# Nanobody mutations at a charged and nonpolar surface of RelE/StbE

The site on the gammaproteobacterial mRNA interferase RelE/StbE posed a mixed chemical problem: its glutamates lay close to leucines and aromatic side chains. A binder had to cover nonpolar surface without leaving charged groups cut off from water and unpaired.

Target sequence: MTYELEFSEKAWKEWQKLGPTLKEQFKKKLQERLVNPHVPADRLSGLGNAYKIKLRTAGYRLVYRVVDEVLVVTVIAVGKRERGSVYQQARKR

Starting nanobody: QLQLVESGGGLVQAGGSMRLSCAASRNIELYQLGWHRQAPGKQRELVAKIGGRRINYADSVKGRFTISRDNTKNTVYLQMNSLKVEDTAVYYCAAFDRSTRERYWGQGTQVTVSS

All structures and outcomes here were computed, and no affinity was measured. Residues are numbered sequentially along each chain, not by an antibody scheme.

In the starting model, the binder's CDR1 loop met the target helix bearing Gln31, CDR2 lay by the strand bearing Glu4 and Glu6, and CDR3 reached from that strand to target Trp12 and Trp15. Each step made a mutation in the current lead, the best design so far, and was compared with it.

## 1. R54G

With R54G in CDR2, the nanobody was expected to be a far weaker binder. Arg54 had formed salt bridges with target Glu4 and Glu6, and the glycine variant could not be placed reliably. Losing this charge pairing was a likely cause.

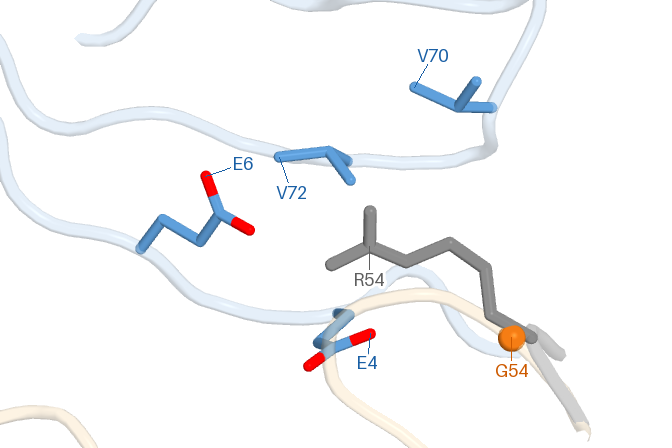
R54G laid onto the earlier pose, with the old side chain gray, the new residue orange and target Glu4, Glu6, Val70 and Val72 blue. The close-ups each come from a single predicted structure, whose polar contacts are dashed; the text counts only contacts that most of the models share.

## 2. R101K

R101K in CDR3 was also expected to give a much weaker binder. Arg101 had rested against target Trp12, whereas lysine yielded no dependable binding geometry. The charge was unchanged, suggesting that arginine's flat guanidinium group suited the indole ring better than an amine did.

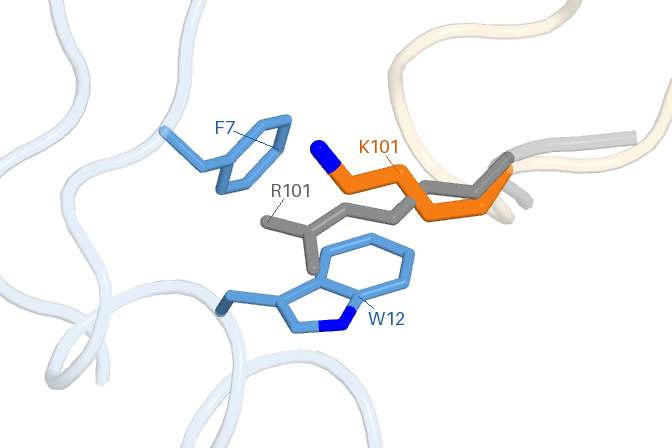
R101K beside target Phe7 and Trp12.

## 3. R98K

The CDR3 mutation R98K was expected to make a stronger binder, and this variant became the current lead. Lys98 kept arginine's salt bridge to target Glu4 and its hydrogen bond to the backbone of target Leu5, and it added packing against that leucine. The slimmer side chain may have fitted the strand more closely.

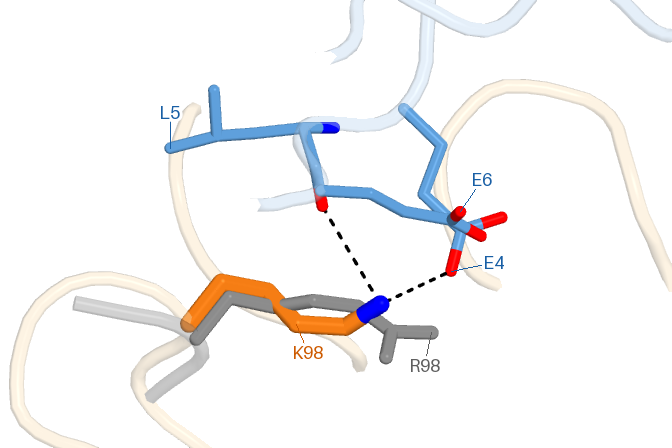
R98K with target Glu4, Leu5 and Glu6.

## 4. L30N

A far weaker binder was expected from L30N in CDR1. Binder Leu30 had nestled among target Leu5, Lys27, Gln31 and Leu34, and the variant gave no credible complex. Asparagine is similar in size but polar, so it was probably a poor match for this largely nonpolar contact.

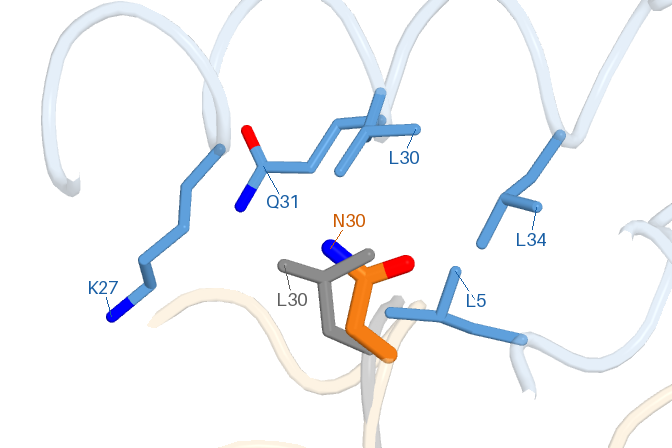
L30N laid onto the earlier pose, with target Leu5, Lys27, Leu30, Gln31 and Leu34.

## 5. R53L

The R53L variant, altered in CDR2, was expected to be a stronger binder and became the current lead, R98K+R53L. Like arginine, leucine touched target Met1 and Leu71, but it added packing and a backbone-to-backbone hydrogen bond with target Thr2. Binder Arg54 also gained packing against target Glu4 and Val70. A compact nonpolar residue may have let the loop settle closer.

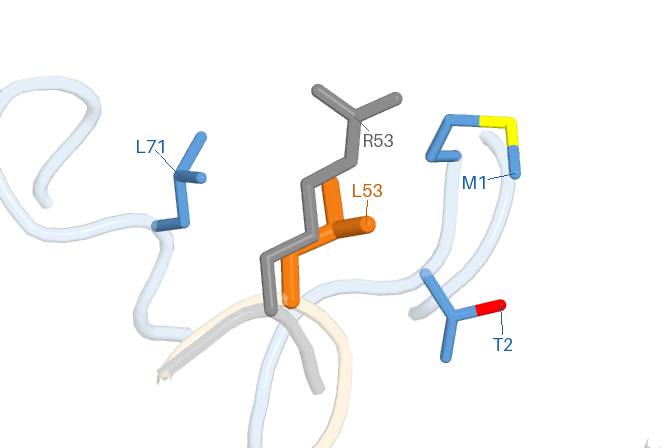
R53L among target Met1, Thr2 and Leu71.

## 6. G52L

G52L in CDR2 was expected to produce a much weaker binder. Gly52 had only grazed target Thr2, Tyr3 and Glu4. The variant docked differently, with Leu52 against target Phe7 and Lys27, suggesting that the original arrangement had no room for a bulky side chain.

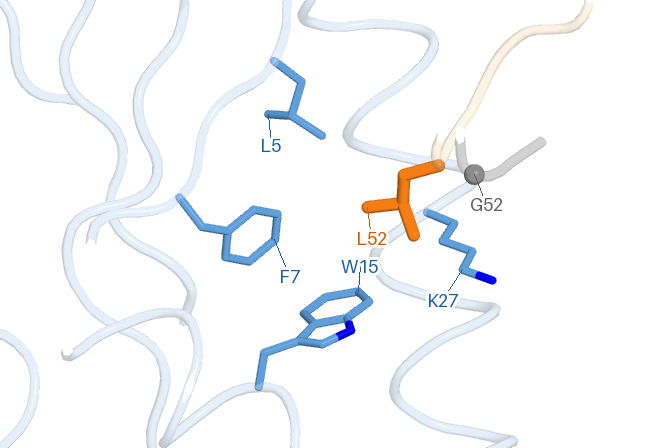
G52L with the old binder laid onto the new pose, showing target Leu5, Phe7, Trp15 and Lys27.

## 7. R54K

After R54K, the design was expected to be a far weaker binder. Besides pairing with target Glu4 and Glu6, Arg54 had lain against Glu4, Val70, Leu71 and Val72 and hydrogen-bonded to the Val70 backbone. Lysine gave no reliable placement, so charge alone apparently could not replace arginine's reach and spread of hydrogen-bond donors.

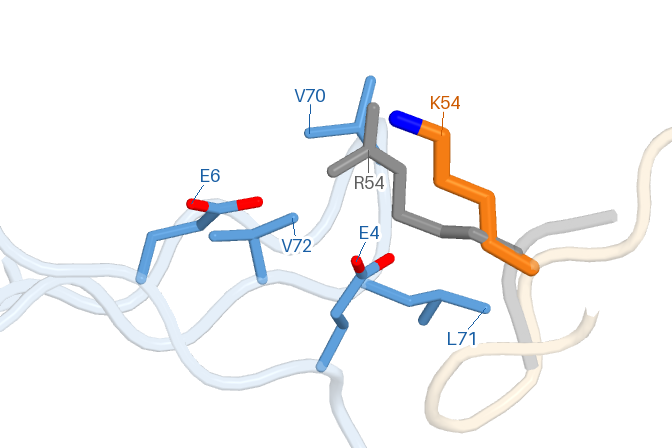
R54K with target Glu4, Glu6, Val70, Leu71 and Val72.

## 8. K98L

The expectation for K98L was a much weaker binder. In the current lead, Lys98 bridged target Glu4 and Glu6 while keeping its contacts with target Leu5. The variant had no well-defined pose, probably because leucine could offer packing but neither a charge nor a side-chain hydrogen bond.

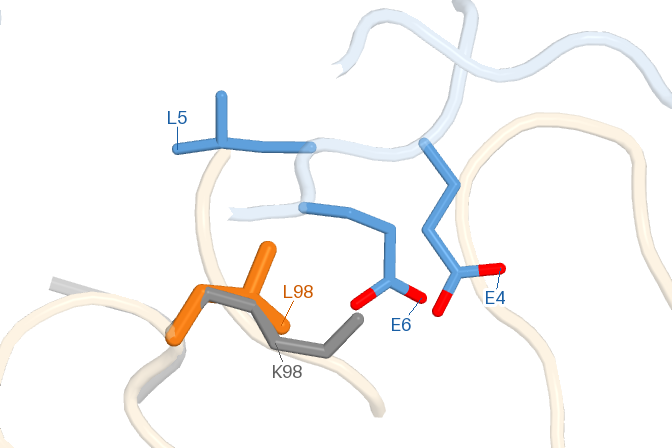
K98L laid onto the earlier pose, with target Glu4, Leu5 and Glu6.

## 9. R101S

R101S was expected to leave a far weaker binder. By this step, Arg101 formed a salt bridge with target Glu9 as well as lying against Trp12. Serine was presumably too short to replace either contact, and the variant's placement was uncertain.

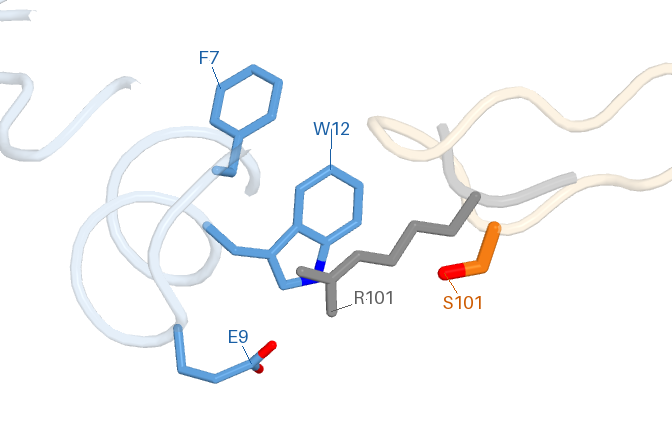
R101S laid onto the earlier pose, with target Phe7, Glu9 and Trp12.

## 10. R101D

The charge reversal R101D was likewise expected to make a much weaker binder. No trustworthy complex emerged. Aspartate would cover little of target Trp12 and would bring a negative charge toward target Glu9, the former partner of Arg101.

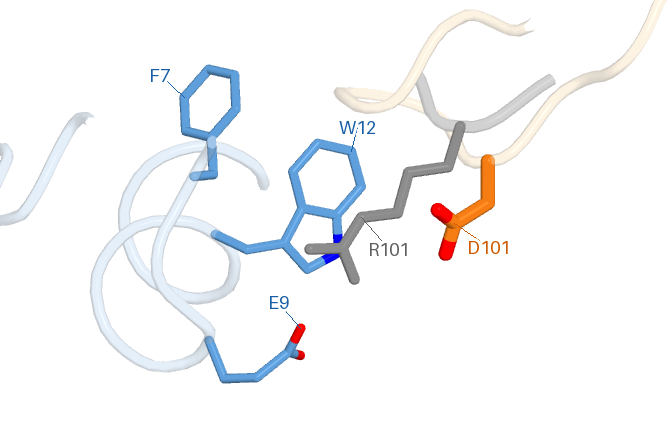
R101D laid onto the earlier pose, near target Phe7, Glu9 and Trp12.

## 11. R54H

The R54H variant was expected to be a far weaker binder and could not be docked with confidence. Histidine is shorter than arginine and mostly neutral, so it probably could not sustain the salt bridges to target Glu4 and Glu6.

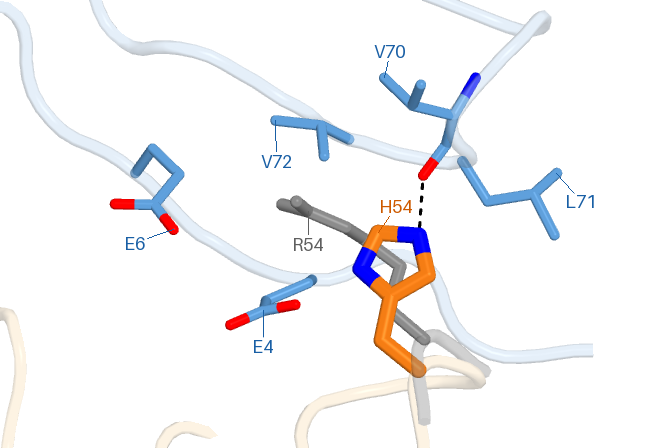
R54H with target Glu4, Glu6, Val70, Leu71 and Val72.

## 12. G51K

From G51K in CDR2, a much weaker binder was expected. Gly51 had made only slight contact with target Glu4. Although lysine offered a complementary charge, no reliable pose resulted, perhaps because the side chain crowded the interface or distorted the loop.

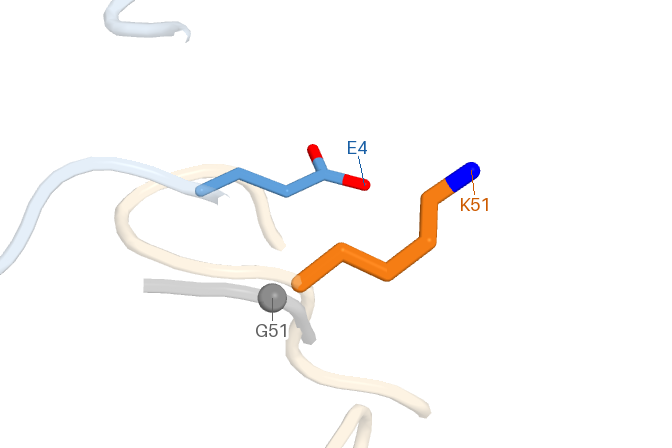
G51K near target Glu4.

## 13. Q32R

With Q32R in CDR1, the design was expected to be a binder of about equal strength, and the mutation was not kept. A hydrogen bond to target Glu4 became a salt bridge. Binder Arg54 and Lys98 already paired with that glutamate, so another positive charge may have added little.

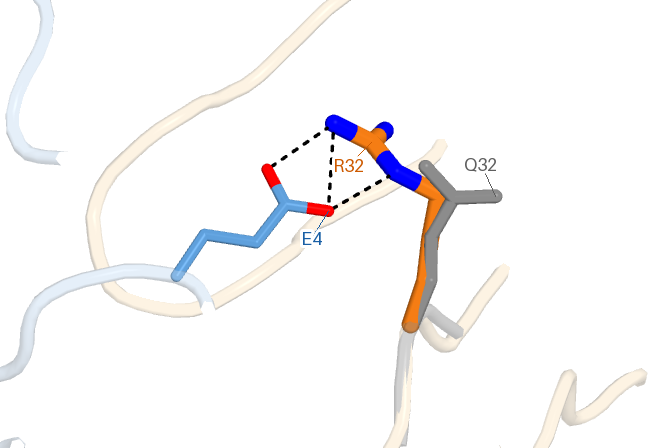
Q32R beside target Glu4.

## 14. R54Y

R54Y was expected to yield a far weaker binder, with no convincing position on the target. Tyrosine could in principle cover the target's Val70 to Val72 stretch, but it lacked the charge with which arginine had engaged target Glu4 and Glu6.

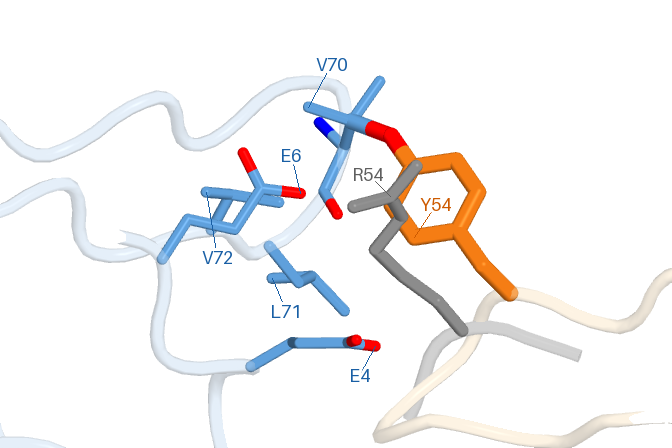
R54Y with target Glu4, Glu6, Val70, Leu71 and Val72.

## 15. E29I

E29I in CDR1 was expected to give a stronger binder, making R98K+R53L+E29I the current lead. Glu29 had scarcely reached target Gln31 and Leu34, whereas isoleucine sat against Leu34, plausibly extending the nonpolar contact of binder Leu30. Elsewhere, binder framework residue Asn71 gained a hydrogen bond to target Thr2, and binder Arg54 lost its packing against target Glu4.

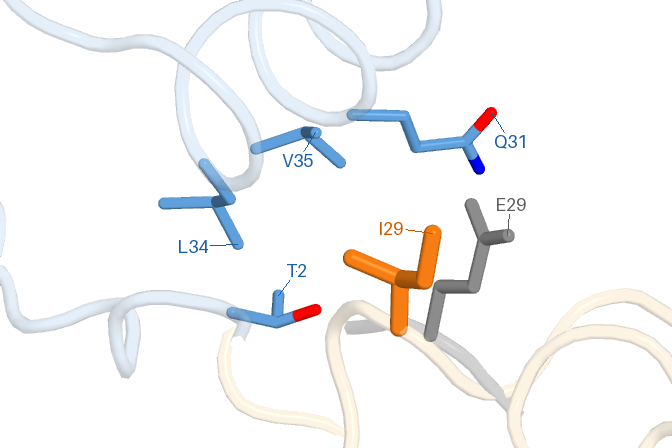
E29I with target Thr2, Gln31, Leu34 and Val35.

## 16. R54H

Repeated in the new current lead, R54H was expected to make a weaker binder. Arginine's salt bridges to target Glu4 and Glu6 gave way to marginal contact with Glu4 and Val70. The penalty was smaller than in step 11, possibly because binder Ile29 helped hold the complex in place.

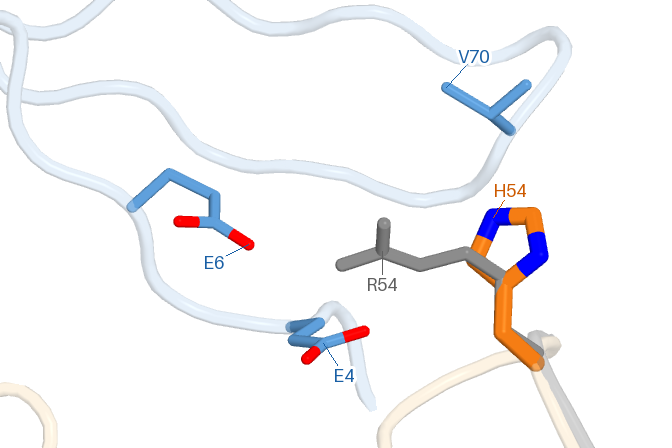
R54H near target Glu4, Glu6 and Val70.

## 17. L53I

The L53I variant was expected to be a binder of similar strength and was not carried forward. Isoleucine kept leucine's contact with target Leu71 and also reached Val70. The position appeared to accept either branched nonpolar shape.

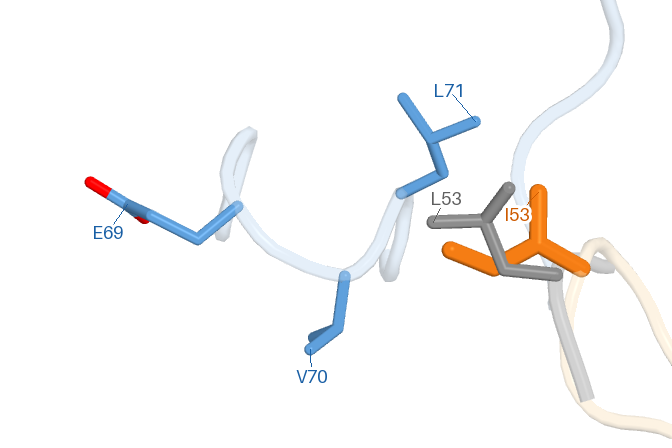
L53I with target Glu69, Val70 and Leu71.

## The resulting design and the target's preferences

The best design was R98K+R53L+E29I. It was expected to be a far stronger binder than the start, although confidence in its modelled interface was only moderate.

Final sequence: QLQLVESGGGLVQAGGSMRLSCAASRNIILYQLGWHRQAPGKQRELVAKIGGLRINYADSVKGRFTISRDNTKNTVYLQMNSLKVEDTAVYYCAAFDKSTRERYWGQGTQVTVSS

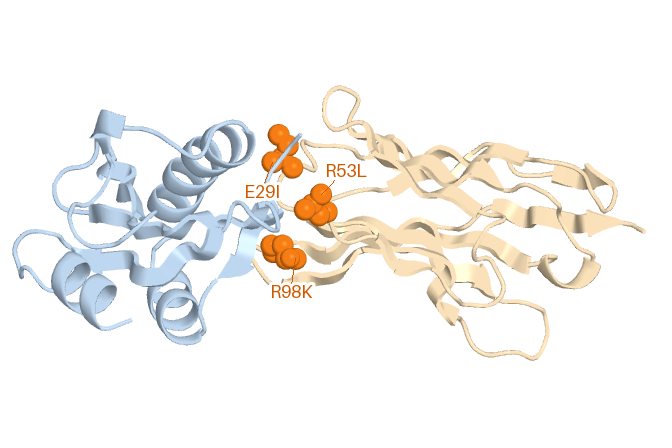
The final complex, with the target pale blue, the binder pale orange and side chains that differ from the start as orange spheres.

The predictions favored particular positive side chains opposite the target's glutamates. Binder Arg54 and Lys98 shared target Glu4 and Glu6, while binder Arg101 joined target Glu9 and Trp12. Arginine outperformed every replacement tried at 54 and 101, including lysine, yet lysine was preferred at 98. An extra charge at binder position 32 brought no clear gain.

Around these charges, the predictions favored branched nonpolar residues: binder Ile29 and Leu30 against the helix bearing target Leu34, and leucine or isoleucine at 53 against target Leu71. They disfavored polar asparagine at binder position 30, large side chains in place of binder Gly51 or Gly52, and loss of the positive charge at 54, 98 or 101.